Substitutions in a nanobody designed against Cas2

The target was the bacterial CRISPR-associated endoribonuclease Cas2: MSTRGWYLVAYDVRDDARLRRTAKLLEGYGERVQYSVFRCHLSTREEEKLRWDLTRLLVKEDGWLIVPVCESCIKRLRKRDTRAAWPEDPPGHVII

The starting nanobody, numbered sequentially along its chain, was: EVQLVESGGGLVQAGGSLRLSCVASGILDDRYGMAWYRQPPGNERDWVATIVKSLTLYADSVKGRFTVSRDNAKNTLYLQMNSLEPEDTATYYCWDDEHQIWGQGTLVTVSS

Predicted starting complex, target first:
């Protein structure tokens, strides 16, 4: 039985399509807390898989980091208002 | 193999400043981020700041007072600490996500 820990996942991705795919990948692992930053509750296996997934997805000009964060520290990271547009979200719809 | 050595800690009065350095013994791949942590006496190691390419992030307790930066040519991570408070007293550690290693730490003591 593996112990799960909290992680802060940050990335700097230079391409809009890769940025959207990175965010979508991380939504499968955790919650966004701000632009290009997620909090994730991961086992050791999940953390290793996420590193592998990021390595395959991202290219030389991109960067990332996965750091352990204590439980009290992660609880102080408040979600921004999720109704606010994130930079990689499409513009609003034009309804006809 | 690759080792991290922090320096720049010491005794400083509240309101003062220190600049910490973390030097890597080899060339680091800048696709991987680096971070600062600190361990106050009798407490667990807490995250302080992160740098990934142009992205910098800070714990709420240090925002506006601390600045993380990285000089890839020198394989060095920096932490500029201003307006220091007694609560900043801790051993400060450098983290290299590429190799998943810690430095040995540098002690910062802030007296009132």
């Amino acid at each position: 039985m593996s112990t799960r820990g909290w992680y802060l996942v940050a990335y700097d991705v230079r391409d809009d399509a890769r940025l959207r795919r990175t965010a979508k990948l991380l939504e499968g692992y955790g919650e966004r807390v701000q632009y290009s930053v997620f909090r994730c509750h991961l086992s050791t296996r999940e953390e290793e898989k996420l590193r592998w997934d990021l390595t395959r997805l991202l290219v030389k000009e991109d960067g990332w980091l996965i750091v352990p964060v204590c439980e009290s520290c992660i609880k102080r990271l408040r979600k921004r208002d999720t109704r606010a547009a994130w930079p990689e979200d499409p513009p609003g719809h034009v309804i006809i | 193999e690759v080792q991290l050595v922090e320096s720049g800690g010491g005794l400083v009065q509240a309101g003062g400043s220190l600049r910490l350095s973390c030097v890597a013994s080899g060339i680091l791949d800048d696709r991987y981020g680096m971070a600062w942590y600190r361990q106050p006496p009798g407490n667990e190691r807490d995250w302080v700041a992160t740098i990934v390419k142009s992205l910098t992030l800070y714990a709420d307790s240090v925002k506006g007072r601390f600045t993380v930066s990285r000089d890839n040519a020198k394989n060095t991570l920096y932490l500029q600490m201003n307006s220091l408070e007694p609560e900043d007293t801790a051993t400060y550690y450098c983290w290299d996500d590429e190799h998943q290693i810690w430095g040995q730490g540098t002690l910062v003591t802030v007296s009132s």

All structures and binding outcomes described here were computed, and none was measured.

1. D30S changed the binder's Asp30, a CDR1 residue with no lasting target contact. The substitution was predicted to be harmless. Ser30 made no lasting contact either, which probably explains the tolerance. Elsewhere, binder Asp46 gained a salt bridge to target Arg76 and binder Trp95 settled against target Val67, without net benefit. The starting design remained the current lead.

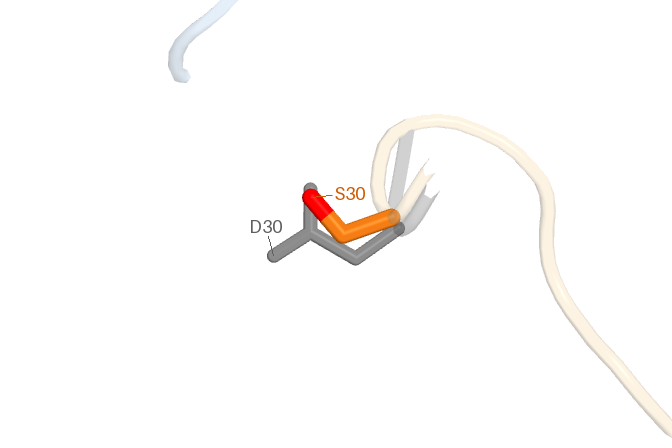
D30S, with no target residue near enough to draw; close-ups show the old side chain in gray, the new one in orange and target residues in blue. Throughout, dashed lines are the polar contacts of just the one model drawn; the text goes by what most predictions agree on, which may be fewer bonds.

2. A35I enlarged a CDR1 alanine that only grazed target Leu65 and Val67. This mutant was predicted to be very harmful and was dropped. Ile35 pressed against target Val67, while binder Asp46 lost contact with target Cys73. A bulky, branched side chain may have shifted the binder for lack of room.

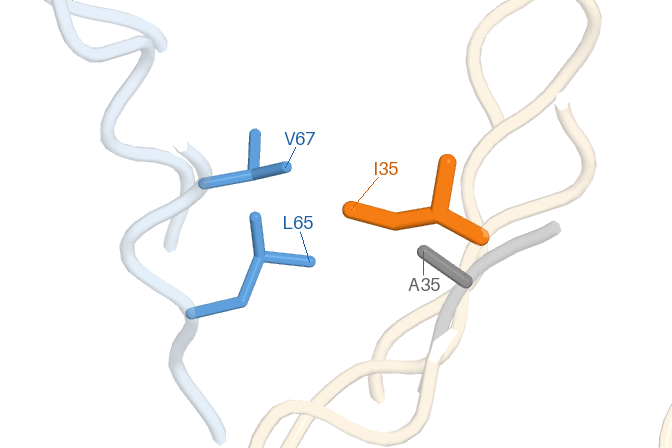
A35I beside target Leu65 and Val67.

3. D30E+S54R altered the binder's noncontacting Asp30 and its CDR2 Ser54, which hydrogen-bonded to target Asp12 through both backbone and side chain. Predicted to be harmless but no improvement, the pair was not kept. Glu30 stayed unengaged. Arg54 retained only the backbone bond and brought its positive charge near target Arg14, suggesting that the serine hydroxyl was dispensable.

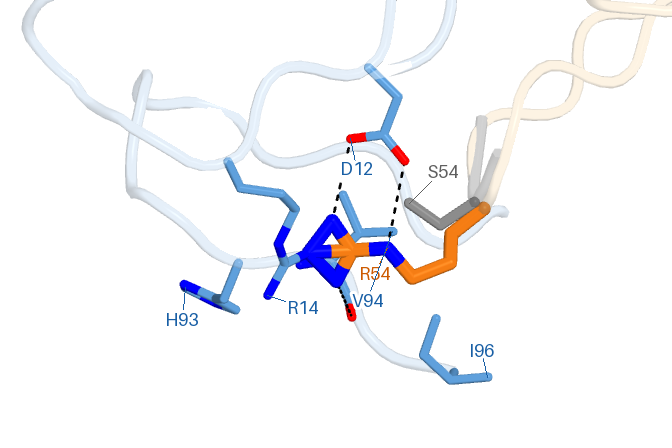
S54R with target Asp12, Arg14, His93, Val94 and Ile96, the old binder laid onto the new pose.

4. L57V shortened a CDR2 leucine that rested on target Val37. The change was predicted to be helpful, and this mutant became the current lead. Val57 kept that contact, binder Val52 gained one with target Tyr11, and binder Asp46 formed a salt bridge with target Arg76. The smaller hydrophobic side chain may have let CDR2 sit more snugly.

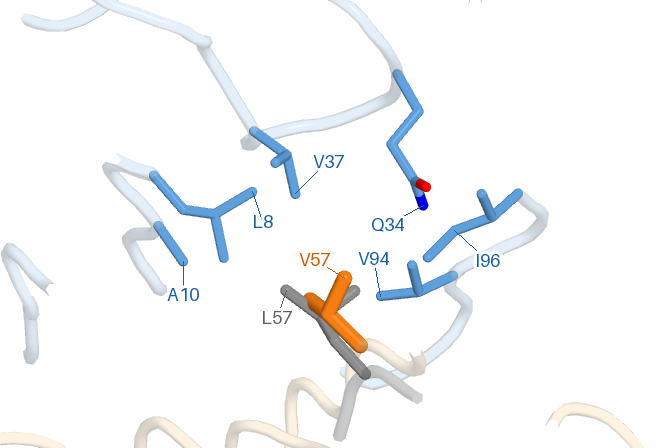
L57V among target Leu8, Ala10, Gln34 and Val37.

5. K53G+Y58E changed two CDR2 residues: Lys53, which lay against target Asp12, Asp62 and Gly63, and Tyr58, which had no persistent partner. The combination was predicted to be severely harmful and was discarded. Gly53 scarcely reached target Asp12, and the salt bridge to target Arg76 disappeared. Removing a lysine from an acidic patch was a plausible cause, although neither substitution was tried alone.

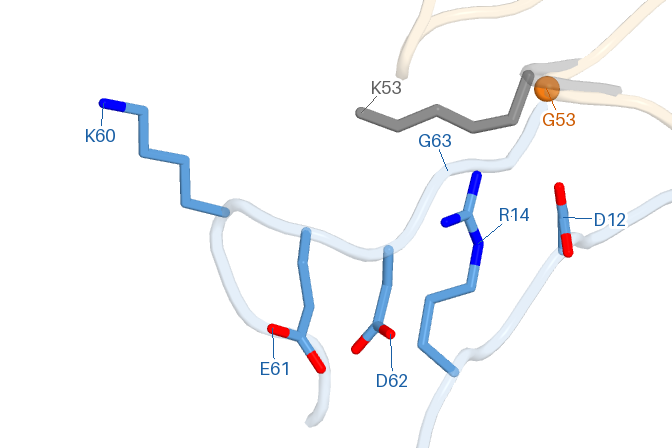
K53G near target Asp12, Lys60, Glu61, Asp62 and Gly63.

6. V52R replaced the CDR2 valine nestled among target Ala10, Tyr11, Gly63, Trp64 and Leu65. It was predicted to be very harmful, so valine stayed. The mutant could not be placed reliably on the target, leaving its contacts unknown. A long, charged side chain probably did not fit this close, largely nonpolar site.

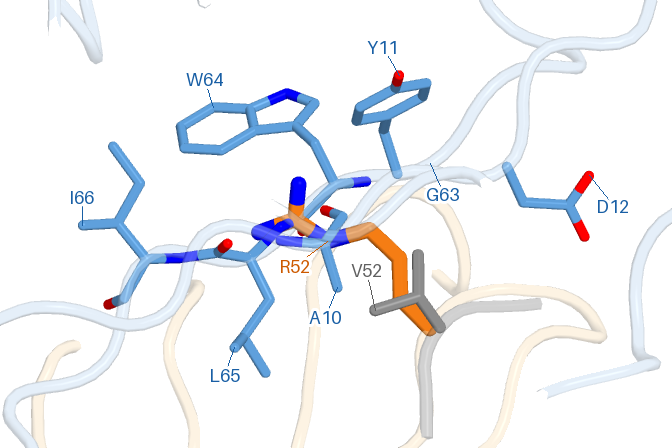
V52R laid onto the earlier design's pose, with target Ala10, Tyr11, Gly63, Trp64 and Leu65.

7. W95Y exchanged a CDR3 tryptophan that lightly brushed target Ile66 and Val67. Tyrosine was predicted to be helpful and joined L57V in the current lead. Tyr95 packed against target Val67, perhaps because its smaller ring was easier to accommodate beside this hydrophobic strand.

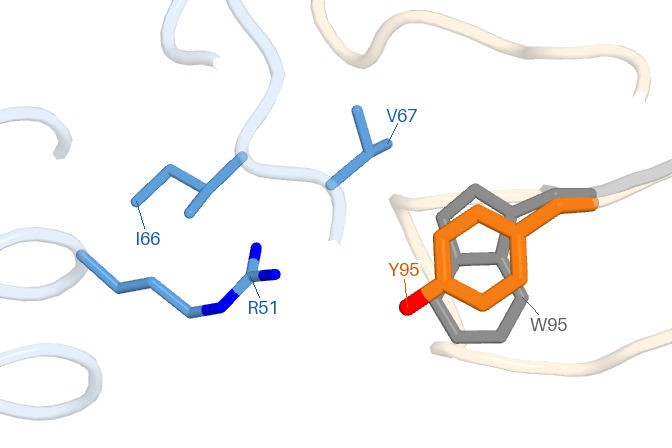
W95Y with target Arg51, Ile66 and Val67.

8. Y58R put a positive charge in place of the binder's Tyr58, which had no stable contact with Cas2. This was predicted to be harmless, and the current lead stood. Arg58 found no partner either, consistent with a position that contributed little to the interface.

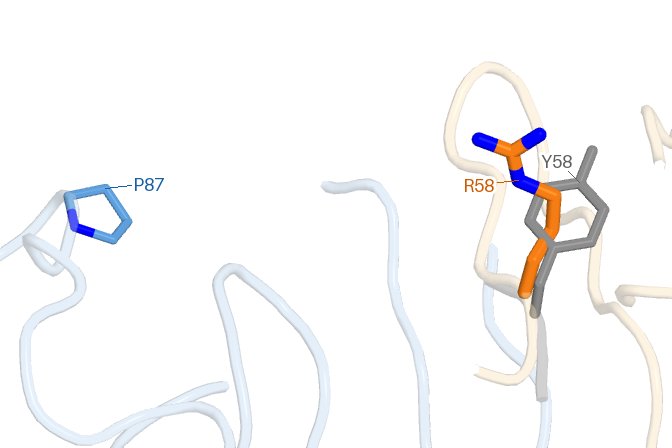
Y58R near target Pro87.

9. A35E introduced an acid where the binder's Ala35 skimmed target Leu65 and Val67. Predicted to be strongly harmful, it was set aside. No dependable model of the complex emerged. Burying a charge against nonpolar residues would be costly, but because isoleucine also fared badly, limited space was the simpler shared explanation.

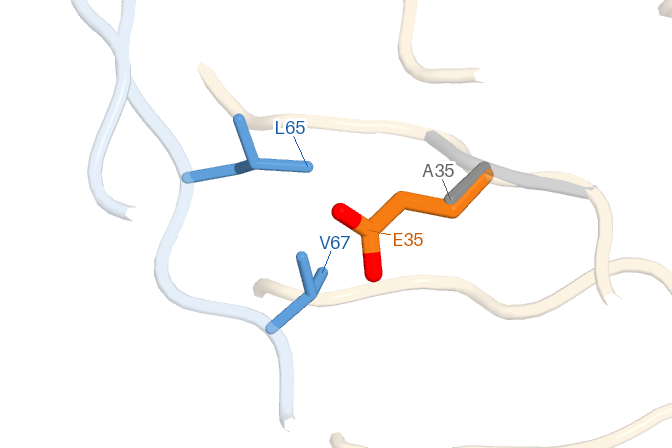
A35E laid onto the earlier design's pose, beside target Leu65 and Val67.

10. V52S+V57L changed the binder's Val52, then contacting target Tyr11, Gly63, Trp64 and Leu65, and its Val57, in slight contact with target Gln34 and Val37. Together they were predicted to be very harmful, and both valines were retained. The mutant's position on the target was uncertain. Leu57 had allowed a defined complex earlier, so suspicion fell mainly on lost hydrophobic packing at position 52, though the reversion may have contributed.

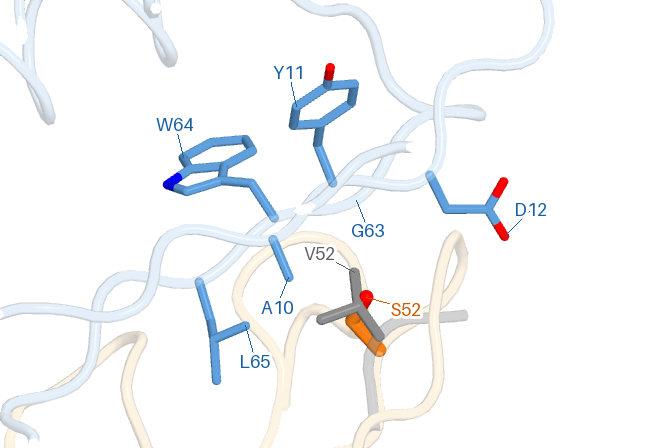
V52S laid onto the earlier design's pose, with target Ala10, Tyr11, Gly63, Trp64 and Leu65.

11. Y58L gave the binder an aliphatic side chain in place of the unengaged Tyr58. Leucine was predicted to be harmless and was not adopted. It made no lasting contact, although binder Val52 regained one with target Ala10. Tolerance of both leucine and arginine suggested that the aromatic ring was unnecessary.

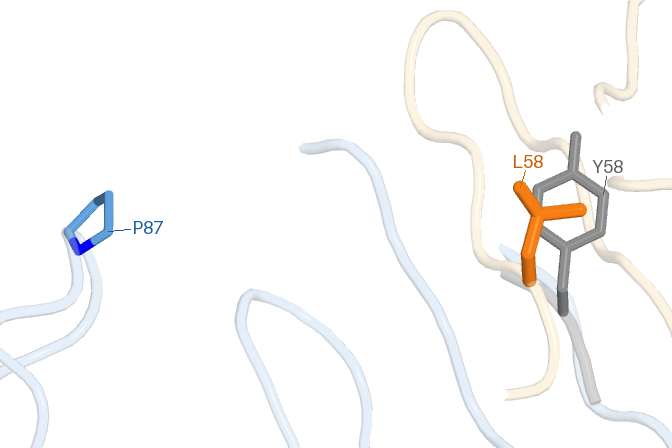
Y58L near target Pro87.

12. R31K+Y95W altered CDR1 Arg31, which leaned on target Lys60 and shared a backbone hydrogen bond with target Trp64, and CDR3 Tyr95, which touched target Val67. This mutant was predicted to be harmful and was dropped. Lys31 kept the backbone bond but lost the Lys60 contact. Undoing W95Y may account for the decline, though the two effects were not separated. Trp95 still packed against target Val67, so that contact alone did not explain the preference for tyrosine.

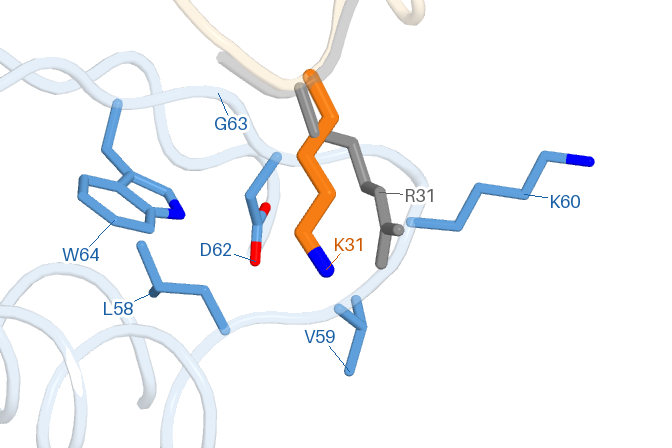
R31K with target Leu58, Val59, Lys60 and Trp64.

13. T50I+E98Q replaced CDR2 Thr50, which sat against target Leu65, and CDR3 Glu98, which had no consistent contact. The pair was predicted to be helpful, and both substitutions entered the current lead. Ile50 still met target Leu65, while Gln98 remained free of the target. Isoleucine plausibly matched a leucine better than polar threonine did, but removing the negative charge at position 98 could also have mattered.

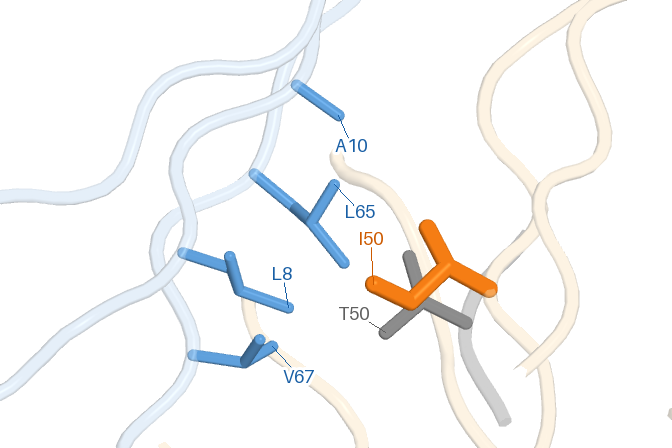
T50I among target Leu8, Ala10, Leu65 and Val67.

14. R31E+G33N changed two CDR1 residues whose backbones hydrogen-bonded to the backbone of target Trp64; Arg31 also touched target Lys60. The substitutions were predicted to be harmful and were not carried forward. Glu31 lost both contacts, whereas Asn33 made a hydrogen bond to the Trp64 backbone. Binder Tyr32 also came off target Trp64, and binder Gln100 off target Arg51. The charge reversal, the loss of glycine's flexibility, or both may have disturbed the backbone pairing.

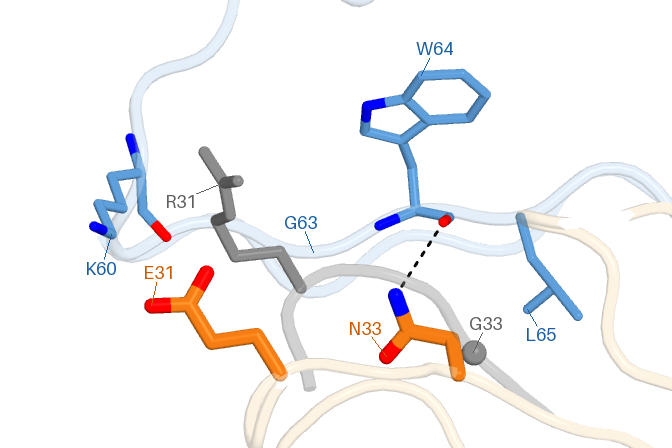
R31E+G33N with target Lys60, Gly63, Trp64 and Leu65, the old binder laid onto the new pose.

15. S54R, now alone, replaced the binder serine that was doubly hydrogen-bonded to target Asp12. It was predicted to be harmless, leaving the current lead unchanged. Arg54 kept the backbone bond and formed a salt bridge with Asp12, but also lay against the positively charged target Arg14. Attraction and repulsion may have roughly cancelled. Farther away, binder Glu44 gained a hydrogen bond to target Ser72.

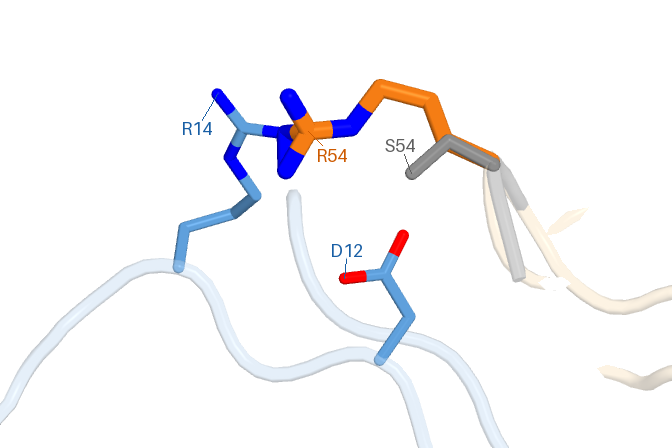
S54R with target Asp12 and Arg14.

16. R31M+L55V changed the binder's Arg31, which contacted target Lys60 and Trp64, and CDR2 Leu55, which rested on target Asp12. Predicted to be harmless, this mutant did not displace the current lead. Met31 packed against target Leu58 and Val59 instead of Lys60 and preserved the backbone bond to Trp64, while Val55 stayed on Asp12. The backbone bond at position 31 thus seemed more important than the positive charge.

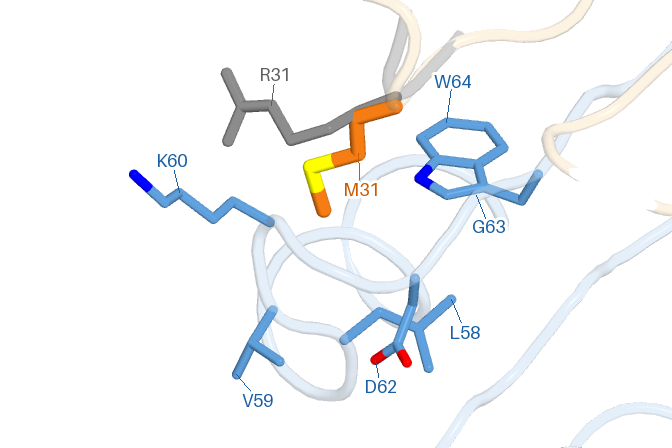
R31M with target Leu58, Val59, Lys60 and Trp64.

The best design carried T50I+L57V+W95Y+E98Q, had a confidently modelled interface and was predicted to be far better than the start: EVQLVESGGGLVQAGGSLRLSCVASGILDDRYGMAWYRQPPGNERDWVAIIVKSLTVYADSVKGRFTVSRDNAKNTLYLQMNSLEPEDTATYYCYDDQHQIWGQGTLVTVSS

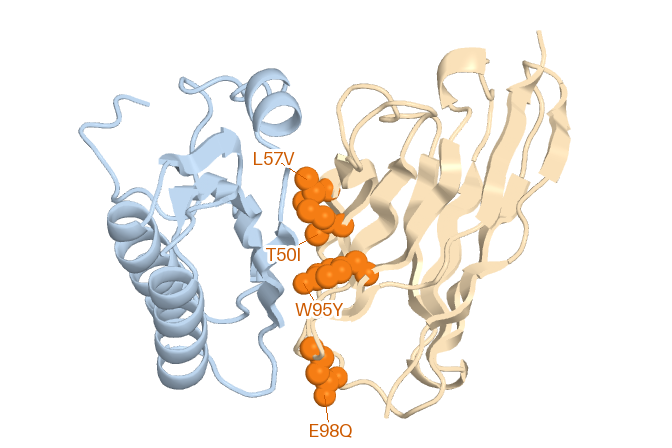
The final complex, with Cas2 in pale blue, the binder in pale orange and the side chains of T50I+L57V+W95Y+E98Q as orange spheres.

Overall, the predictions favored a binder that followed the target strand from Gly63 to Pro68. Binder residues 31 and 33 paired with the backbone of target Trp64, while binder Asp97 and Tyr37 hydrogen-bonded to the backbones of target Ile66 and Pro68, respectively. Around these bonds, the preferred binder side chains were largely nonpolar and closely sized: alanine at 35, valine at 52 and 57, and tyrosine over tryptophan at 95. Isoleucine at 50 was favored in combination with glutamine at 98.

Charged and polar contacts completed the modelled interface. Binder Lys53 lay by target Asp12 and Asp62, the backbone of binder residue 54 bonded to Asp12, and binder Asp46 and Asp97 formed salt bridges with target Arg76 and Arg51, respectively. Binder positions 30, 54 and 58 accepted other side chains without gain. The predictions argued against bulk at 35 and arginine at 52 and, on the evidence of paired substitutions only, against serine at 52, removing the Lys53 side chain or disturbing the backbone pairing of CDR1.